Interviewer: The target is a VRR-NUC domain-containing protein from Candidatus Colwellbacteria, possibly just one domain of it.

Its sequence is: MNVQDTRSPVGYMDEKFFAHPLEKRMAVMLDRKGIGYRYRVPVHVIRDGEERETEIDFILFSPIYVRGYGLVKYIEMKNKMSKSARQQQVLLKDNGYVTLIVTAKLMEVFEKNGFLERRKVPTPVAD

The starting nanobody, numbered sequentially along the chain, is: QVQLVESGGGLVQPGRSLRLSCAASGYILWDYAVAWYRQAPGKQRELVASILSSGRTGYADSVKGRFTISRDNGKNTVYLQMNSLKPEDTAVYYCNVGVRDYWGQGTQVTVSS

Predicted complex (target, then binder):
């Protein structure tokens, strides 16, 4: 084991608790690329005529172009695609949060083949 | 800048109808959840009606069957049709874009005999 590893496991981002290993892998990739984000962000949604709170795993400070997926600001991590994951995605989209779901398989693709697309500089969130 | 402008409030007798409008400048309402809230003096603001980006609507139990939310995408405007008004509906009504947390200034609805 890396007993003599002098690097902090979360050096730049201080002490971070990641509830799931897949979420930690995404955070490492974002950190290495200098992409700012908030983690496990509570958001307000309307569901069936009622206010509810839910969470989004990652909200980027600014949208980025993700290889194969276009402009992305909201990211959800799941081990596998499921009915509940799709239902959550629909709920979030109905409230203006268009999420990219990153499964374990897609995370491997990003790690091996690249995450960012070279098309252009991300546009500002607000005009 | 982004602004939400409510209009259509007024003083009406019980049983009458009013139609509220919420017009937005600076962004597209149909990409977001848009809701009407109301707040009576001394009470907490409550969600009355909502229309989601899909077009799906929702209503508080107290207004179901009497109020109808709708939108006109060409005019970037959301409406609240309020029928069979009761004194209990007296409040300031606010238009809200939930995702962006933008509020209008409100429009007063007073239902009094």
């Amino acid at each position: 084991m890396n007993v003599q590893d002098t690097r902090s496991p979360v050096g730049y981002m201080d002490e971070k608790f990641f509830a799931h290993p897949l979420e930690k892998r995404m955070a490492v990739m974002l950190d290495r690329k200098g992409i700012g984000y908030r983690y496990r962000v509570p958001v307000h949604v309307i569901r069936d005529g009622e206010e509810r709170e839910t969470e989004i795993d990652f909200i980027l400070f600014s949208p980025i172009y993700v290889r194969g997926y276009g402009l992305v600001k909201y990211i959800e991590m799941k081990n596998k695609m499921s009915k509940s994951a799709r239902q959550q995605q629909v709920l979030l989209k109905d409230n203006g949060y268009v999420t990219l779901i990153v499964t374990a398989k897609l995370m491997e693709v990003f790690e091996k083949n690249g995450f960012l697309e070279r098309r252009k500089v991300p546009t500002p969130v607000a005009d | 800048q982004v602004q939400l402008v409510e209009s259509g409030g007024g003083l009406v007798q019980p049983g009458r109808s009013l139609r509220l409008s919420c017009a937005a400048s600076g962004y597209i309402l149909w990409d977001y959840a848009v809701a009407w809230y109301r707040q009576a003096p001394g009470k907490q603001r409550e969600l009355v009606a909502s229309i989601l980006s899909s077009g799906r609507t929702g209503y508080a139990d107290s207004v179901k069957g009497r109020f109808t939310i709708s939108r006109d995408n060409g005019k970037n405007t959301v409406y609240l049709q309020m029928n069979s008004l009761k004194p209990e509906d007296t409040a300031v009504y606010y238009c809200n874009v939930g995702v962006r947390d933008y509020w209008g200034q409100g429009t007063q609805v007073t239902v009094s005999s």

Designer: All structures and binding effects here are computed, not measured.

Interviewer: The first step is G98I, in the binder's CDR3. What happens?

Designer: Predicted binding is much stronger, so I98 is carried forward. Glycine makes no lasting contact, whereas isoleucine rests against I46 on a target strand, and binder A33 gains a backbone hydrogen bond with target N95. Pairing two hydrophobic side chains probably fills an empty space.

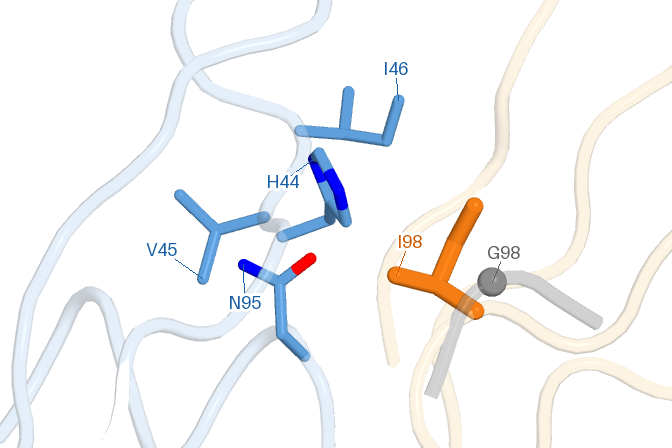
G98I beside target H44, V45, I46 and N95, with the old side chain gray, the new one orange and target residues blue. Each close-up shows one of several predicted models, with close polar atoms joined by dashes; the discussion ignores those that don't recur across predictions.

Interviewer: What about A33H in CDR1 with R56V in CDR2?

Designer: The modelled interface deteriorates sharply, and the binder cannot be placed reliably. In the best design so far, A33 sits against target N95 and R56 forms a salt bridge with target D94. Histidine may crowd the first site, and valine cannot supply the charge for the second.

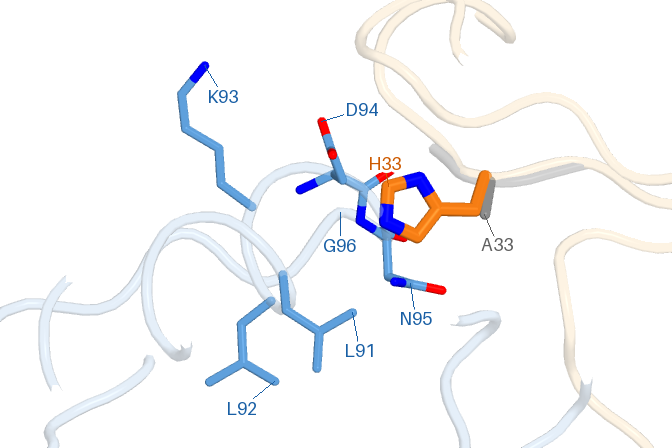
A33H laid onto the earlier design's pose, near target K93, D94, N95 and G96.

Interviewer: And A33V together with V99I in CDR3?

Designer: This pair is predicted to destabilize the complex severely, leaving its geometry uncertain. Both mutations add bulk, A33V beside target N95 and V99I where valine lies against target G96 and Y97. Space may be tight at either site.

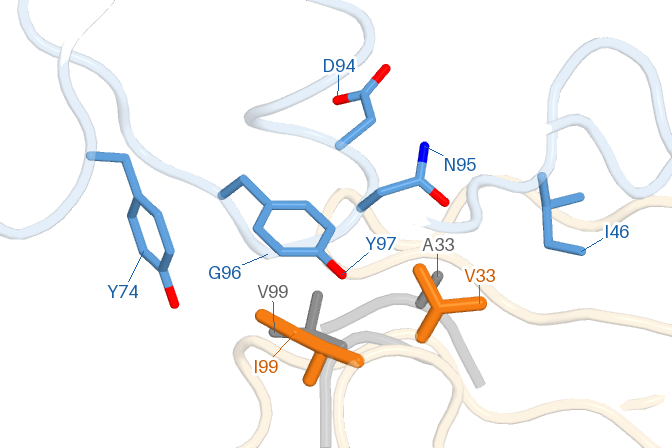
V99I and A33V near target N95, G96 and Y97.

Interviewer: How do S54N and R56K fare in CDR2?

Designer: Predicted binding is essentially unchanged, and neither is kept. N54 retains a side-chain hydrogen bond to target D94 and packs against it, but loses serine's backbone bond. K56 forms its salt bridge with target D48 instead of D94. These polar replacements seem to trade comparable interactions.

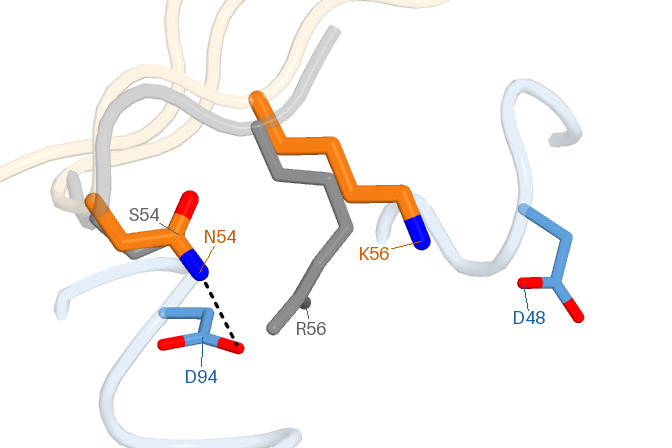
S54N and R56K with target D48 and D94.

Interviewer: What does I98Y do?

Designer: The predicted effect is strongly negative, with no trustworthy binding arrangement. Isoleucine fits against target I46, and tyrosine's long, flat ring presumably does not. Since glycine also does worse, the site seems to suit a medium-sized aliphatic side chain.

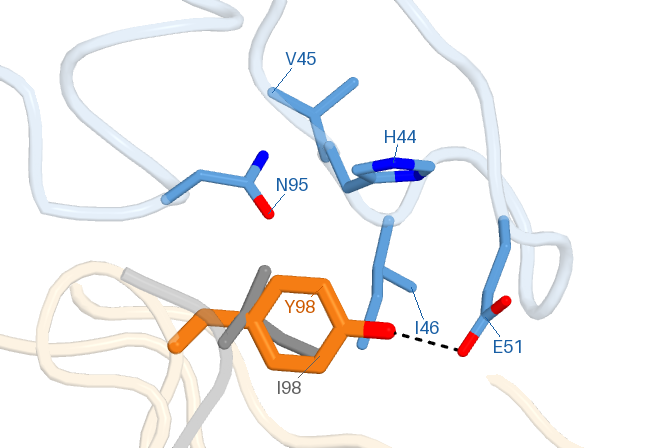
I98Y near target H44, V45 and I46.

Interviewer: Suppose the binder takes A33K and, in CDR2, S53K?

Designer: Predicted binding is far weaker, and no dependable pose emerges. A33 normally lies against target N95, while S53 hydrogen-bonds to the backbone of target K93 and D94 at a helix end. Long, charged lysines may be hard to accommodate so near the backbone, though I cannot separate their effects.

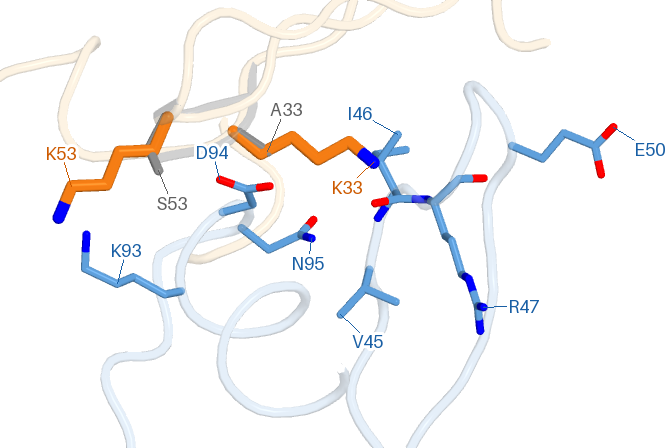
A33K and S53K laid onto the earlier design's pose, near target K93, D94 and N95.

Interviewer: And L52K alone, in CDR2?

Designer: It is predicted to destabilize the complex greatly, and the binder's position becomes uncertain. L52 packs against both I46 and D94 of the target. Lysine might seem a good partner for aspartate, but covering I46 with a nonpolar group apparently matters more.

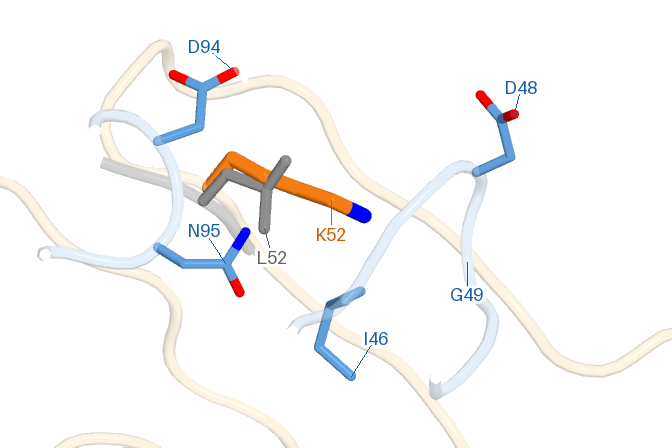
L52K laid onto the earlier design's pose, near target I46 and D94.

Interviewer: What comes of G58N in CDR2 with V99Y?

Designer: The modelled interface deteriorates badly, with no credible pose to inspect. Binder G58 only grazes target G49, and V99 nestles against target G96 and Y97. Both replacements need more room, so crowding is plausible at either position.

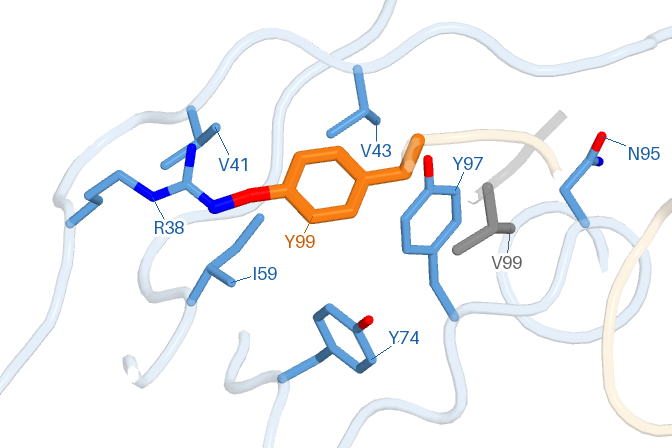
V99Y near target Y74, N95 and Y97.

Interviewer: Take S50G and S53V, both in CDR2.

Designer: Together their predicted effect is strongly negative. G50 loses serine's packing on target I46. V53 keeps the packing and backbone pairing with target D94, but not serine's side-chain hydrogen bonds. Binder L47 gains contact with target E51, while A33 loses its bond to target N95. Uncovering I46 may be costly, but this step cannot apportion the loss.

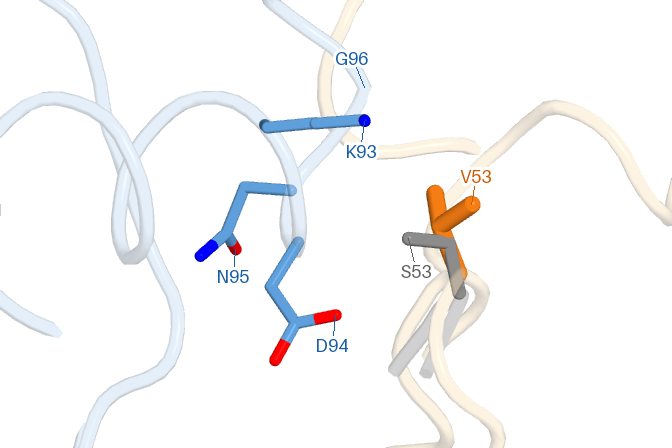
S53V beside target K93, D94 and N95.

Interviewer: How about S50Y with V99P?

Designer: Predicted binding is much weaker, despite some new contacts. Y50 reaches target G49 as well as I46, P99 keeps valine's packing and adds a backbone bond to target Y97, and binder I98 meets target N95. However, the binder's A33 loses its bond to N95, its L47 leaves I46, and its S53 stops packing on D94. The binder seems to shift out of its better fit.

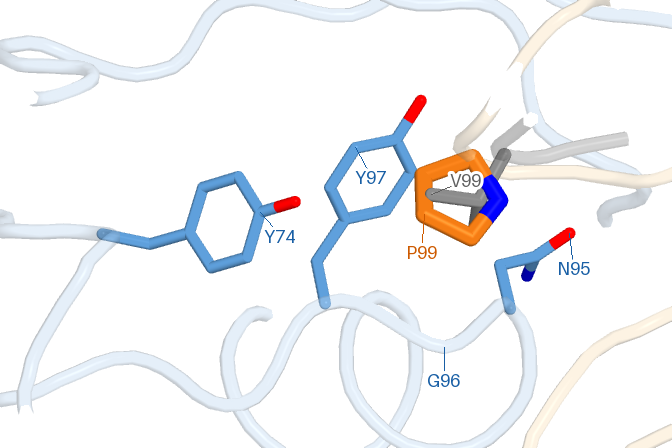
V99P near target N95, G96 and Y97.

Interviewer: What about D31L in CDR1 and D101W in CDR3?

Designer: The modelled interface improves, and both mutations are carried forward. D101 has no persistent contact, but W101 lies against target H44 and E51, and binder I98 gains contact with target V45. L31 merely brushes target K93 and G96, where aspartate brushes G96. The gain comes even though binder Y37 stops packing on E51 and S53 loses its side-chain bonds to the target backbone. Tryptophan's broad ring is a plausible cause, although it is not isolated.

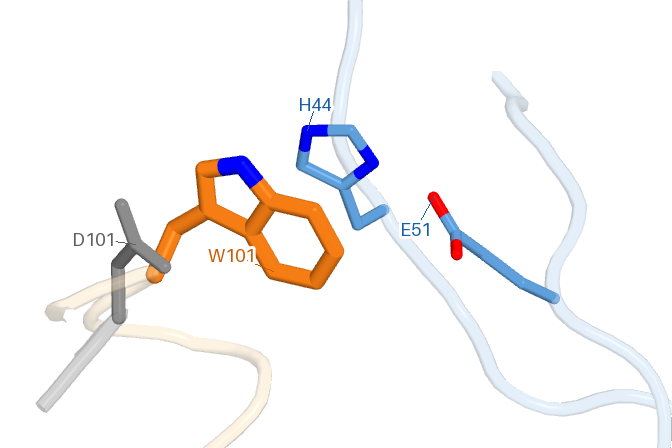
D101W with target H44 and E51.

Interviewer: What does V99A do to that design?

Designer: The predicted effect is neutral, so valine stays. Alanine packs against the same target residues, G96 and Y97, suggesting that a small side chain is enough.

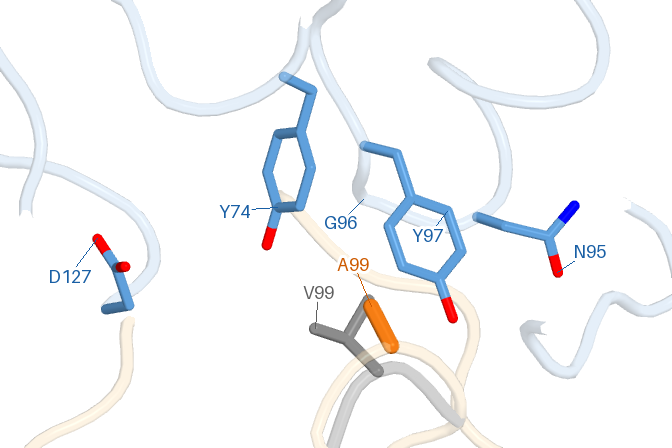
V99A near target G96 and Y97.

Interviewer: And S53W combined with W101H?

Designer: These are predicted to destabilize the complex. W53 adds packing on target K93 and another backbone bond to target D94. But H101 only skims target H44, without tryptophan's packing there and on E51, and binder I98 loses target V45. The smaller ring's losses may outweigh any gain at position 53.

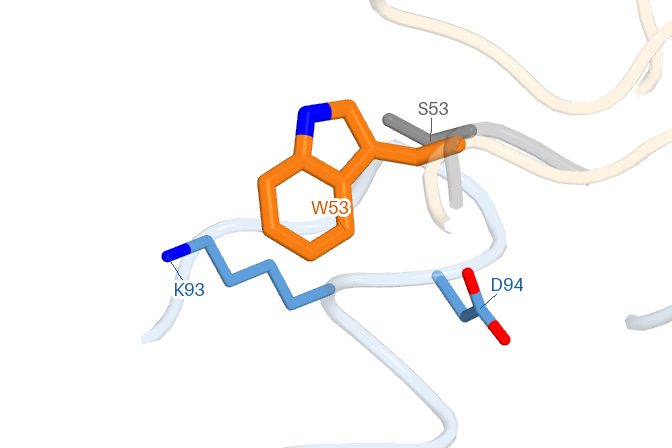
S53W beside target K93 and D94.

Interviewer: How do L31I and S53P compare with the best design so far?

Designer: Predicted binding is weaker. I31 stays marginal, grazing only target G96. P53 still packs on target D94 but loses the backbone pairing, consistent with proline lacking an amide hydrogen. Binder L52 and S54 also lose their hold on D94, so I suspect proline disturbs the loop.

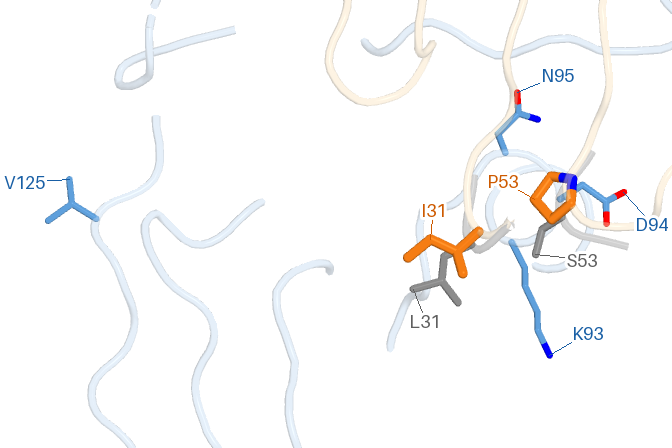
S53P and L31I near target K93, D94 and N95.

Interviewer: What happens with A33N and S54G?

Designer: The modelled interface deteriorates heavily, and the pose is unresolved. Asparagine adds bulk where A33 meets target N95, and glycine removes the hydroxyl that S54 offers target D94. Every variant enlarging position 33 fares badly, though each carries a second mutation.

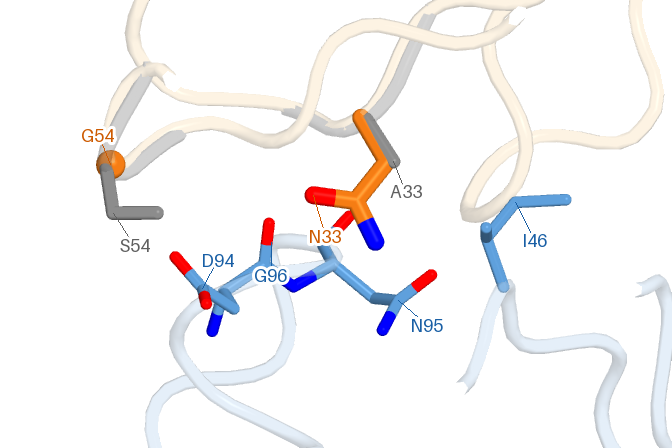
A33N and S54G laid onto the earlier design's pose, near target D94, N95 and G96.

Interviewer: And Y32G in CDR1 with S53V?

Designer: This combination is predicted to stabilize the complex, and both are kept. G32 gives up tyrosine's hydrogen bond to target D127 and lightly touches target N95 and G96. V53 preserves serine's packing and backbone pairing with target D94 and adds a further backbone bond. The loops may settle better, but the contacts do not show which mutation helps. Valine's success in this background also makes S50G the likelier problem in their earlier pairing.

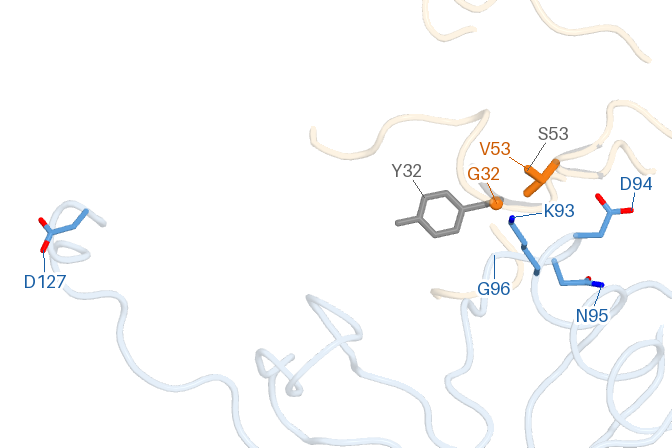
S53V and Y32G with target K93, D94, N95, G96 and D127.

Interviewer: What does V99A do in this background?

Designer: Predicted binding is about the same, and V99 is retained. Alanine again contacts target G96 and Y97. Binder A33 loses its backbone bond to target N95 at no evident cost, so that bond alone does not seem decisive.

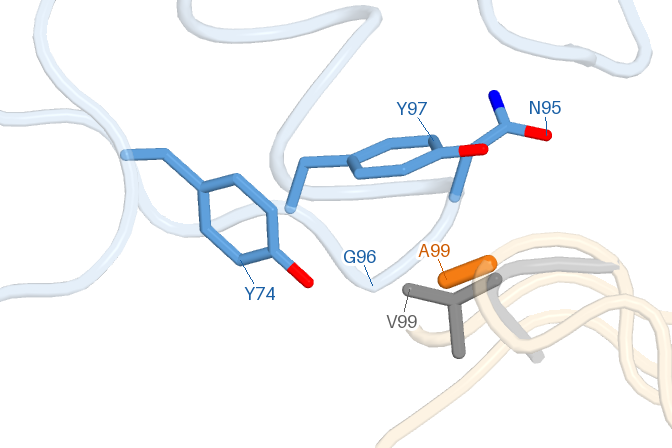
V99A near target N95, G96 and Y97.

Interviewer: Which design is best overall?

Designer: The one carrying D31L, Y32G, S53V, G98I and D101W. Its predicted binding is far stronger than the starting nanobody's, and its interface is modelled with confidence.

Its sequence is: QVQLVESGGGLVQPGRSLRLSCAASGYILWLGAVAWYRQAPGKQRELVASILVSGRTGYADSVKGRFTISRDNGKNTVYLQMNSLKPEDTAVYYCNVIVRWYWGQGTQVTVSS

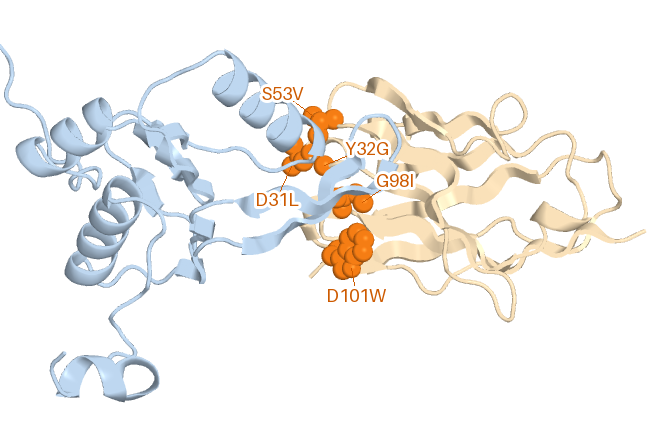
The whole final complex, with the target pale blue, the binder pale orange and side chains that differ from the start as orange spheres.

Interviewer: So what does this target want from a binder?

Designer: The predictions favor nonpolar cover for the target strand at H44 to I46. Binder L52 and I98 have the clearest support, with L47 and S50 also packing on I46, and a broad ring such as W101 appears to suit H44. Nearby, framework Y37 hydrogen-bonds to target E51.

At target D94, they favor backbone pairing from binder position 53, where valine serves, a hydrogen-bond donor at 54 and a positive charge at 56. Along target N95 to Y97, small binder residues appear to fit best: alanine at 33, and valine or alanine at 99.

They argue against lysine at binder position 52 and tyrosine at 98. Less certainly, because these mutations come in pairs, they also disfavor extra bulk at 33 or 99, glycine or tyrosine at 50, proline at 53 and a smaller ring at 101.